The target was a thioesterase from Actinomycetes, with the sequence: MDAYGHVNNVVYLRYLEEARVDMLFVHAPTQGASRLAEGVVVAKHEIEYLKPLRFRPEPIRVETWVTRVENASFRLAYEVRDPDVVYARAASVMVPYDLVENRPRRLLPEERKVLETFLEAA

The starting binder was a nanobody with the sequence: QLQLVESGGGLVQPGGSLRLSCEASGFTVSDNDMAWYRQAPGKQRELVAFIFNSGKPRYADSVKGRFTISRDNAKNTVYLQMNSLRPEDTAIYYCAKLHSDGLLGYFLYWGKGTPVTVSS

Backbone model:
């Protein structure tokens, strides 16, 4: 929150992170892609601020979906919104990571299948 | 030094209850996303319950309505209340912390586990 009572960029990033964690560490592993929970990295992130969002007690909606699945990466899109207003749009490039070998790795077939259940055309 | 110590496991009859505890040190539980996972013999480790640092909980479908994740910030402890236990709940239960560390992204840090056996 900034000095004028608006949600600042740090708070937006926390909204996006919670949505990303929910997808990758709650939903995807429950659907059989458990190795995504062992590690992923954010290789790129971009955000566009469309309308000011004032701090408020009501929850804000964060919609998250997959826009592209590659052999060793996948792309997420986000909207921070109310039913009739989009406050911000964002995108991330995610890379599955092998923490034991300390390097990027390819998506497993089961991981790709699960990510494709979240796939929507941009 | 980051540590997760699970306790409260044991032998219980079907329909019974247990409360698992995970005492954390080296970090503040309420500032972190925390979870309970379980692993039955011969199976992959699976999510049971997840609690975001905001306090919002999530549950696997197999445990919804029977298990409750919670935390006590004064004791720096995460709990798993397990009611209406079934033989298929038999597993080693692990406490986990989601680690977010710069360029490495996300991974789970695990405790040593506490065994739960549900049988007649």
């Amino acid at each position: 929150m900034d000095a004028y009572g608006h949600v600042n960029n740090v708070v937006y990033l926390r909204y996006l992170e919670e949505a990303r964690v929910d997808m990758l560490f709650v939903h995807a592993p429950t659907q059989g892609a458990s190795r995504l929970a062992e590690g992923v990295v954010v290789a790129k992130h971009e955000i566009e601020y469309l309308k000011p969002l004032r701090f408020r007690p009501e929850p804000i909606r964060v919609e998250t979906w997959v826009t592209r699945v590659e052999n060793a990466s996948f792309r997420l899109a986000y909207e921070v919104r109310d039913p009739d207003v989009v406050y911000a749009r964002a995108a991330s490039v995610m890379v599955p990571y092998d923490l034991v070998e300390n390097r990027p790795r390819r998506l497993l077939p089961e991981e790709r299948k699960v990510l494709e259940t979240f796939l929507e055309a941009a | 030094q980051l540590q997760l110590v699970e306790s409260g496991g044991g032998l219980v009859q079907p329909g019974g209850s247990l409360r698992l505890s995970c005492e954390a040190s080296g970090f503040t539980v309420s500032d972190n996303d925390m979870a309970w996972y379980r692993q039955a013999p011969g199976k992959q480790r699976e999510l049971v319950a997840f609690i975001f640092n905001s306090g919002k909980p999530r549950y696997a479908d197999s445990v919804k309505g029977r298990f409750t994740i919670s935390r006590d910030n004064a004791k720096n402890t995460v709990y798993l209340q397990m009611n209406s236990l079934r033989p298929e709940d038999t597993a080693i239960y692990y406490c986990a912390k989601l680690h977010s560390d710069g360029l490495l992204g996300y991974f789970l840090y695990w405790g040593k586990g506490t065994p739960v056996t549900v049988s007649s």

All structures and effects on binding described here were computed, and none was measured experimentally.

The first round tried F50Y+L103I, which ranked about level with the start. In CDR2, tyrosine at position 50 lay against the target's V21 and V26 just as phenylalanine had, and its hydroxyl found no partner. Position 103 in CDR3 merely went from grazing target V41 to grazing V42. The starting design remained the running best.

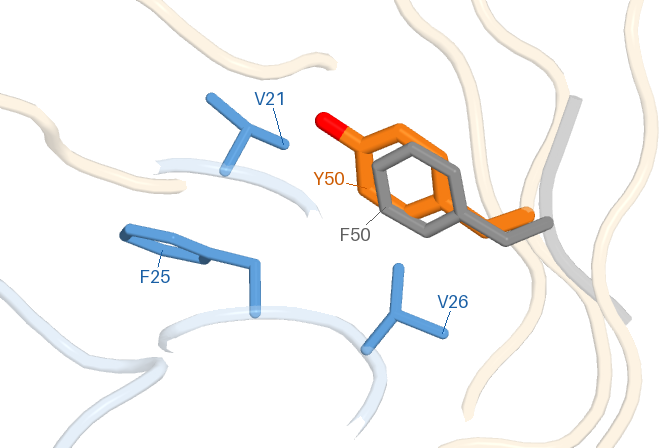
F50Y is shown with the old side chain in gray, the new one in orange and target residues V21, F25 and V26 in blue. In every panel, a dashed line is a polar contact in that particular model; the text counts only contacts that most of the models share.

S54T, in CDR2, left predicted binding essentially unchanged. Serine had hydrogen-bonded to the target's E18, whereas threonine only brushed it. New contacts elsewhere, with target S34 and A37, may have compensated, or the bond may have been worth little. The swap was not kept.

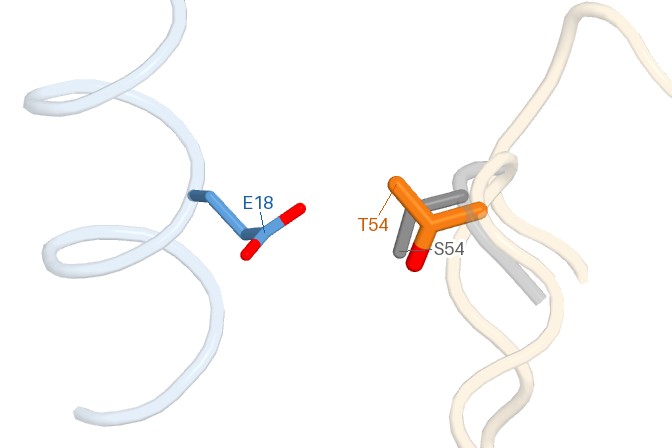
S54T is shown beside target E18.

The predicted effect of F50M+Y106F was negative. The binder gave up an aromatic ring over target V21 and V26, along with the CDR3 hydroxyl that had bonded to target E17 and R20. No reliable model of this complex emerged, so the loss could not be traced to particular contacts.

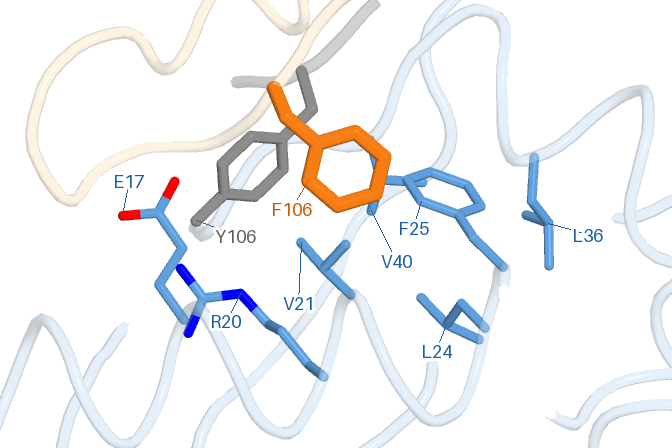
Y106F is shown among target E17, R20, V21, L24, F25, L36 and V40.

With F50W+G105I, the modelled interaction got stronger. Tryptophan reached the target's F25 as well as V21 and V26, and isoleucine rested on target V41, which glycine had only skimmed. Binder L104 also gained a backbone hydrogen bond to V42 on the same target strand. Greater burial of nonpolar surface was a plausible cause, though the round did not separate the swaps. This variant became the running best.

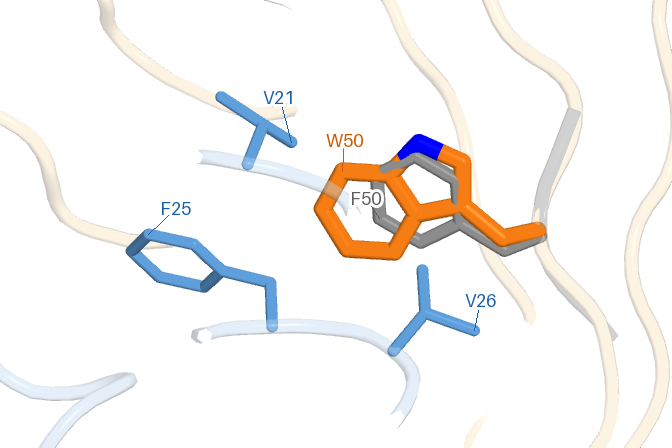
F50W is shown against target V21, F25 and V26.

Round five, W50V+Y106L+L108I, ranked lower. It replaced aromatic side chains that had covered the target's V21 and F25 with smaller aliphatic ones, and altered the branching of a CDR3 residue lying on target F25 and A37. The binder could not be placed with confidence, leaving the new contacts unknown.

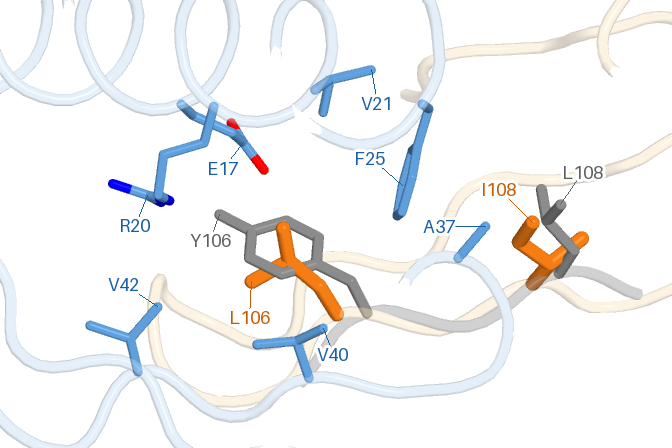
Y106L and L108I are shown with target E17, R20, V21, F25, A37, V40 and V42.

Y106F alone was predicted to impair binding. Phenylalanine preserved the backbone bond to target V40 and still touched E17 and V40, but the hydrogen bonds to E17 and R20 disappeared, as did packing against V21 and F25. In this arrangement the hydroxyl probably both engaged the charged residues and held the ring in place.

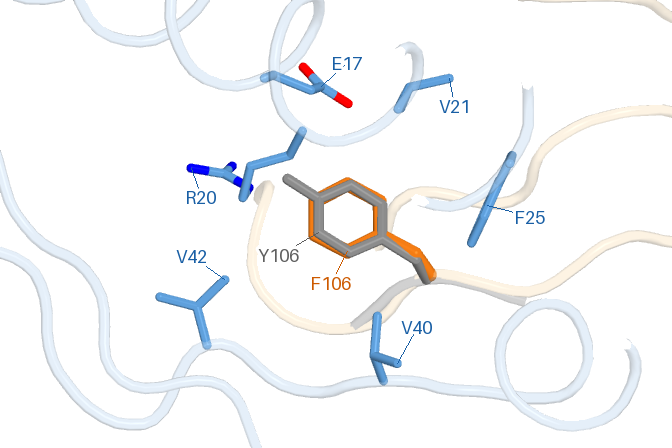
Y106F is shown with target E17, R20, V21, F25, V40 and V42.

W50F+I105G+Y106H made no appreciable difference to the ranking. Undoing the earlier swaps reduced contact with the target's F25 and V41. Histidine at 106, however, kept a hydrogen bond to target R20 and much of tyrosine's packing, suggesting that another polar ring could serve there. New contacts, including a salt bridge from binder D33 to target R14, may have offset any losses. The running best retained W50, I105 and Y106.

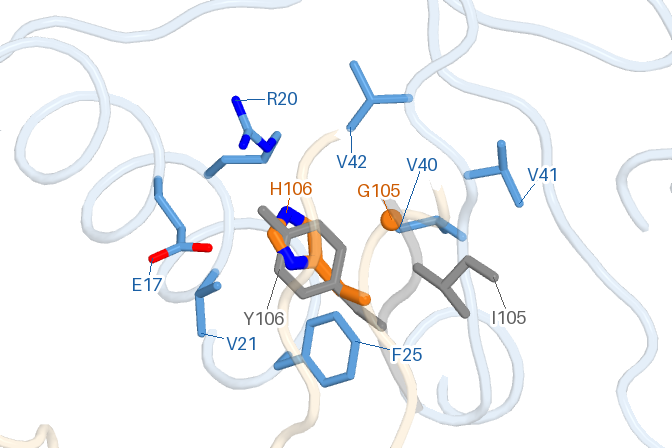
Y106H and I105G are shown with target E17, R20, V21, F25, V40, V41 and V42.

D33Y+N53I brought a predicted gain. In CDR1, aspartate had scarcely reached the target's V21, while tyrosine lay across E17, E18 and V21 and hydrogen-bonded to E17. Replacing a negative charge with a hydrogen-bonding ring would be expected to suit this acidic helical surface. Position 53 in CDR2 went from no lasting contact to a light touch on target E17. The contacts pointed toward Y33, but neither swap was tested alone, and both entered the running best.

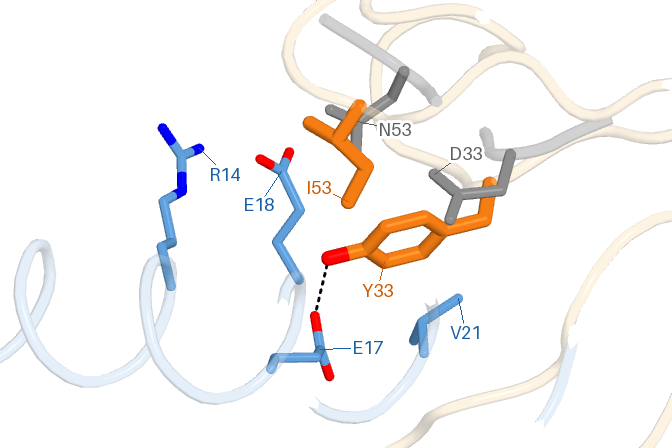
D33Y and N53I are shown near target R14, E17, E18 and V21.

In round nine, F52Y+L104A weakened the modelled interaction. Tyrosine at CDR2 position 52 gained a hydrogen bond to target D22 but lost phenylalanine's contacts with V21 and V26. Alanine at 104 kept the backbone bond to target V42. The new polar bond may have been a poor exchange for nonpolar packing, although trimming L104 could also have contributed.

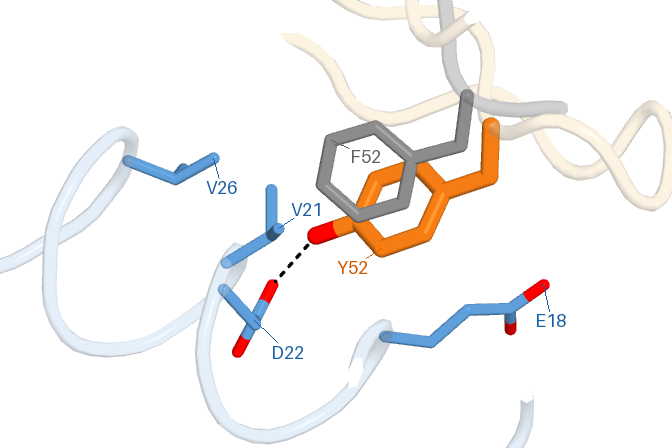
F52Y is shown with target E18, V21, D22 and V26.

The predicted effect of W50F+Y106H was neutral, and the pair was set aside. Phenylalanine covered target V21, F25 and V26, though it could not make tryptophan's hydrogen bond to the F25 backbone. Histidine lost the bond to target E17 but held those to R20 and the V40 backbone, again consistent with a polar ring being sufficient.

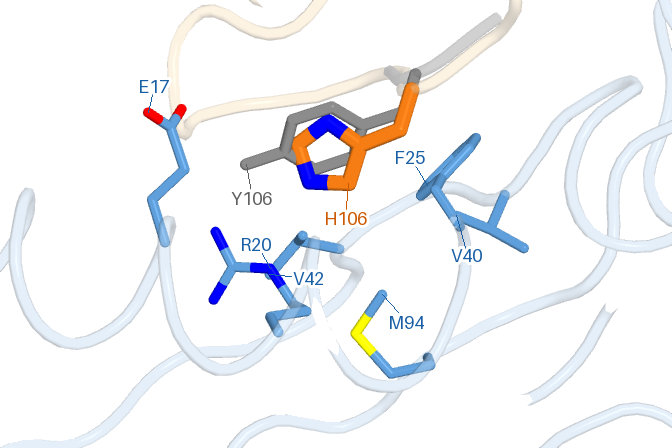
Y106H is shown among target E17, R20, F25, V40, V42 and M94.

Y33H+F52V produced a large predicted loss. Histidine reproduced the contacts of Y33, but valine reached only the target's E18, whereas F52 had also spanned V21, D22 and V26. Binder L98 slipped off target V21 too. Together with round nine, this suggested that a broad nonpolar ring mattered at 52, although neither round isolated it.

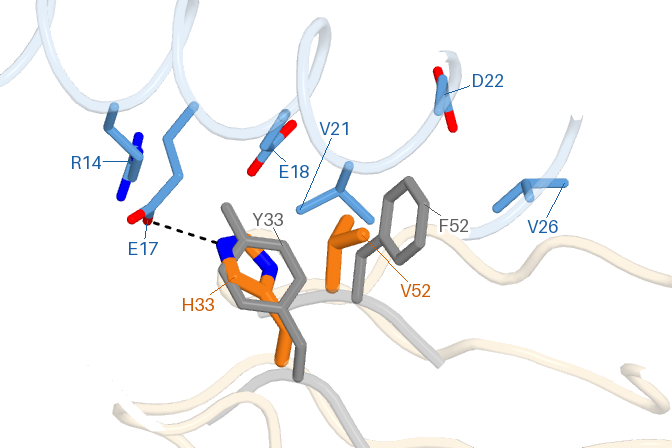
Y33H and F52V are shown with target R14, E17, E18, V21, D22 and V26.

The variant carrying Y33A+S100D ranked far lower. Alanine removed the ring that had rested on target E17, E18 and V21, while aspartate put a negative charge at a CDR3 position bordering E17. Lost packing and charge repulsion were both plausible, but the modelled complex was too uncertain to support either.

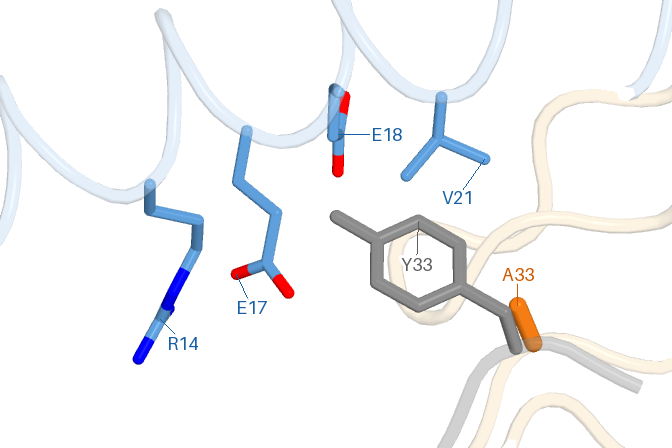
Y33A is shown beside target R14, E17, E18 and V21.

W50V+R58Y was predicted to impair binding. Valine only grazed the target's V26, where tryptophan had covered F25 and V26. Tyrosine at CDR2 position 58 lay against target V26 and H27 but could not replace arginine's salt bridge to D22. Binder F52 also lost contact with target V21, so thinner packing, the missing charge pair or both could have been responsible.

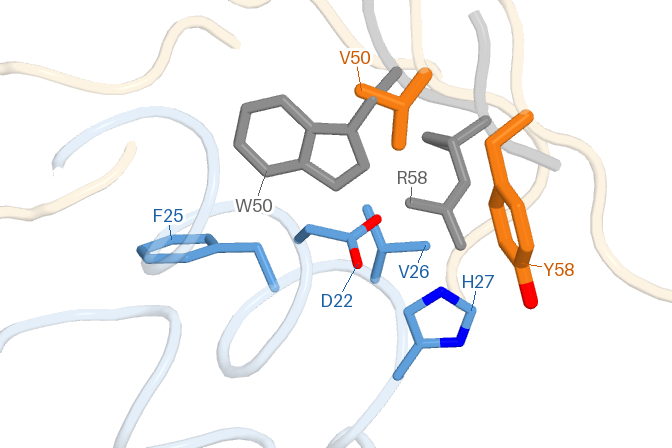
R58Y and W50V are shown with target D22, F25, V26 and H27.

For I53L+R58M, the predicted effect was negative. Position 53 stayed peripheral, brushing target R14 instead of E17. Methionine maintained contact with target V26 but lacked the salt bridge to D22, and binder Y33, F52 and S54 each lost a contact with target E18 or V21. Both uncharged replacements of R58 had now accompanied a loss, suggesting that its charge was useful.

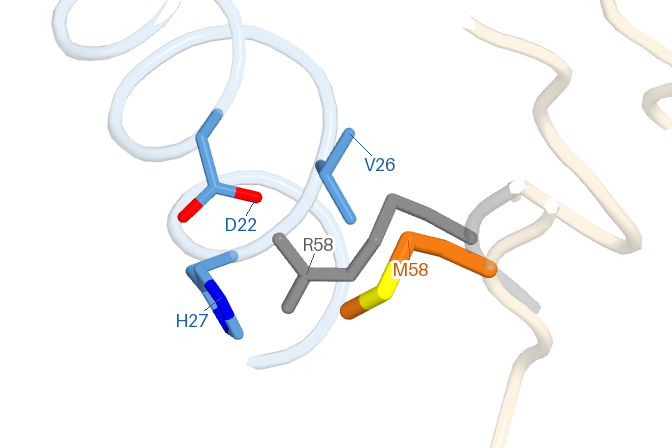
R58M is shown near target D22, V26 and H27.

W50F by itself ranked about the same as the running best and was not adopted. Phenylalanine exchanged the hydrogen bond to the target's F25 backbone for contact with V21, while still covering F25 and V26. Either ring therefore seemed adequate. Binder S54 lost its bond to target E18, once more without an evident penalty.

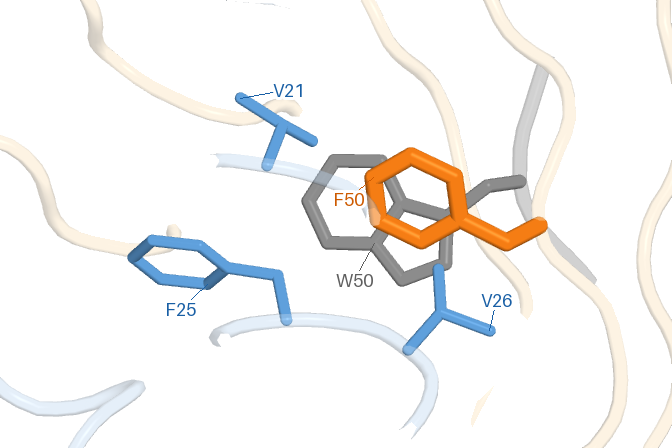
W50F is shown against target V21, F25 and V26.

Round sixteen, W50F+L103G+L104F, was predicted to improve binding. F104 kept the backbone bond to target V42 and added packing against V41. Glycine at 103 came lightly against target E17, R20 and V42, where leucine had made no lasting contact, and F50 behaved as in the preceding round. Since W50F alone had been neutral, the gain probably arose in CDR3, from the new ring, a more flexible backbone or both. All three swaps were carried forward.

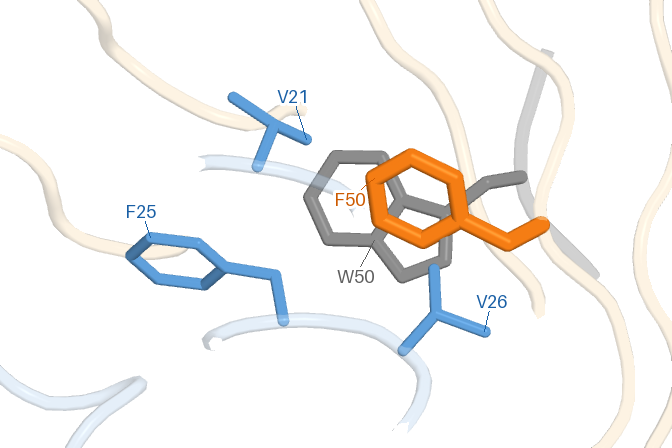
W50F is shown with target V21, F25 and V26.

L108N ranked higher and became the running best. Leucine had packed against target A37 and bonded to its backbone, whereas asparagine had no stable contact, so local interactions did not explain the gain. Instead, CDR3 shifted along the target. Binder G103 took over the backbone bond to target V42 from F104, F104 reached target Y97, and binder I105 moved from target V41 to F25. Releasing position 108 may have let the loop settle more favorably.

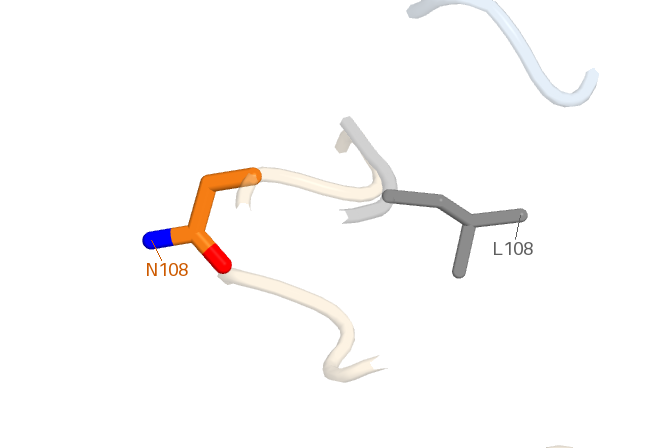
L108N is shown with the old binder laid onto the new pose and no target residue near enough to be drawn.

With L98K+F104Y, the modelled interaction got much weaker. Lysine at CDR3 position 98 still touched target F25 but lost V21, and brought a charge to a nonpolar patch. Tyrosine at 104 left the target's V41 and Y97 for V42, and binder G103 lost its backbone bond to V42. Added polarity may have been costly at either site, and neither swap was kept.

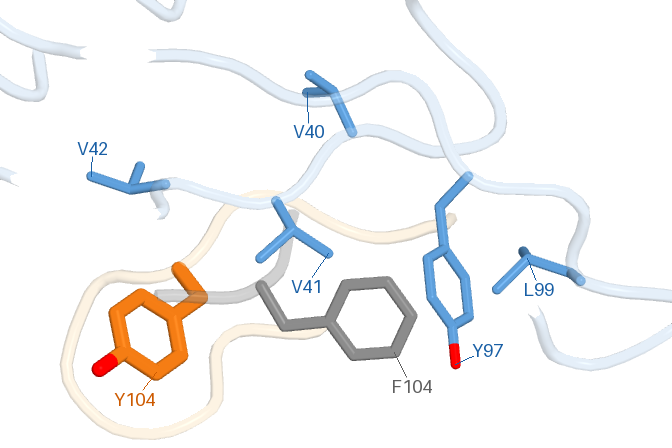
F104Y is shown with target V40, V41, V42, Y97 and L99.

The best design overall came from round seventeen. It carried D33Y+N53I+L103G+L104F+G105I+L108N, ranked far higher than the start and had a confidently predicted interface.

Its sequence was: QLQLVESGGGLVQPGGSLRLSCEASGFTVSDNYMAWYRQAPGKQRELVAFIFISGKPRYADSVKGRFTISRDNAKNTVYLQMNSLRPEDTAIYYCAKLHSDGGFIYFNYWGKGTPVTVSS

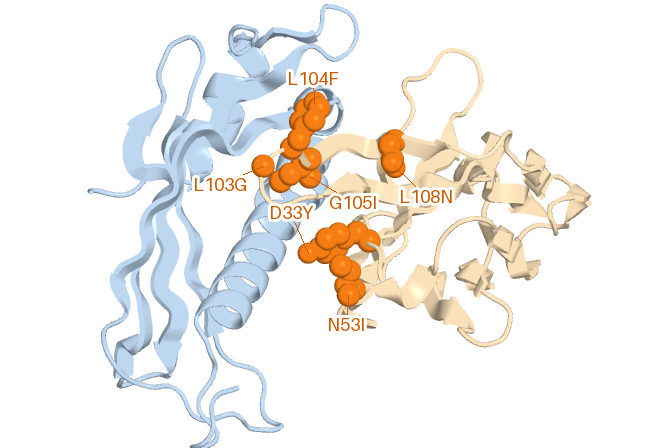
The whole final complex is shown with the target in pale blue, the binder in pale orange and the side chains that differ from the start as orange spheres.

The predictions favored a binder that covered the target's helical patch of V21, F25 and V26 with nonpolar side chains: phenylalanine or tryptophan at 50, phenylalanine at 52 and leucine at 98, supported by framework L47. At the acidic rim, they favored hydrogen-bond donors and positive charge. In the best design, binder Y33 and S100 bonded to target E17, S54 bonded to target E18, and K56 and R58 paired with target D22.

Along the target's V40 to V42 strand, the favored CDR3 combined backbone hydrogen bonds from G103 and I105 with hydrophobic side chains at 104 and 105, and asparagine ranked above leucine at 108. A polar ring was preferred at 106 while it faced target E17 and R20, but Y106 ended up against target L99, where no alternatives were tried.

The predictions argued against small or aliphatic replacements at binder positions 50 and 52, uncharged residues at 58, and added hydroxyls at 52 or 104. Alanine at 33, lysine at 98 and aspartate at 100 also appeared only in much lower-ranked designs. Because these warnings came from combined swaps, they were firmer as a pattern than individually: the favored designs kept the hydrophobic center covered and placed complementary polar groups around its edge.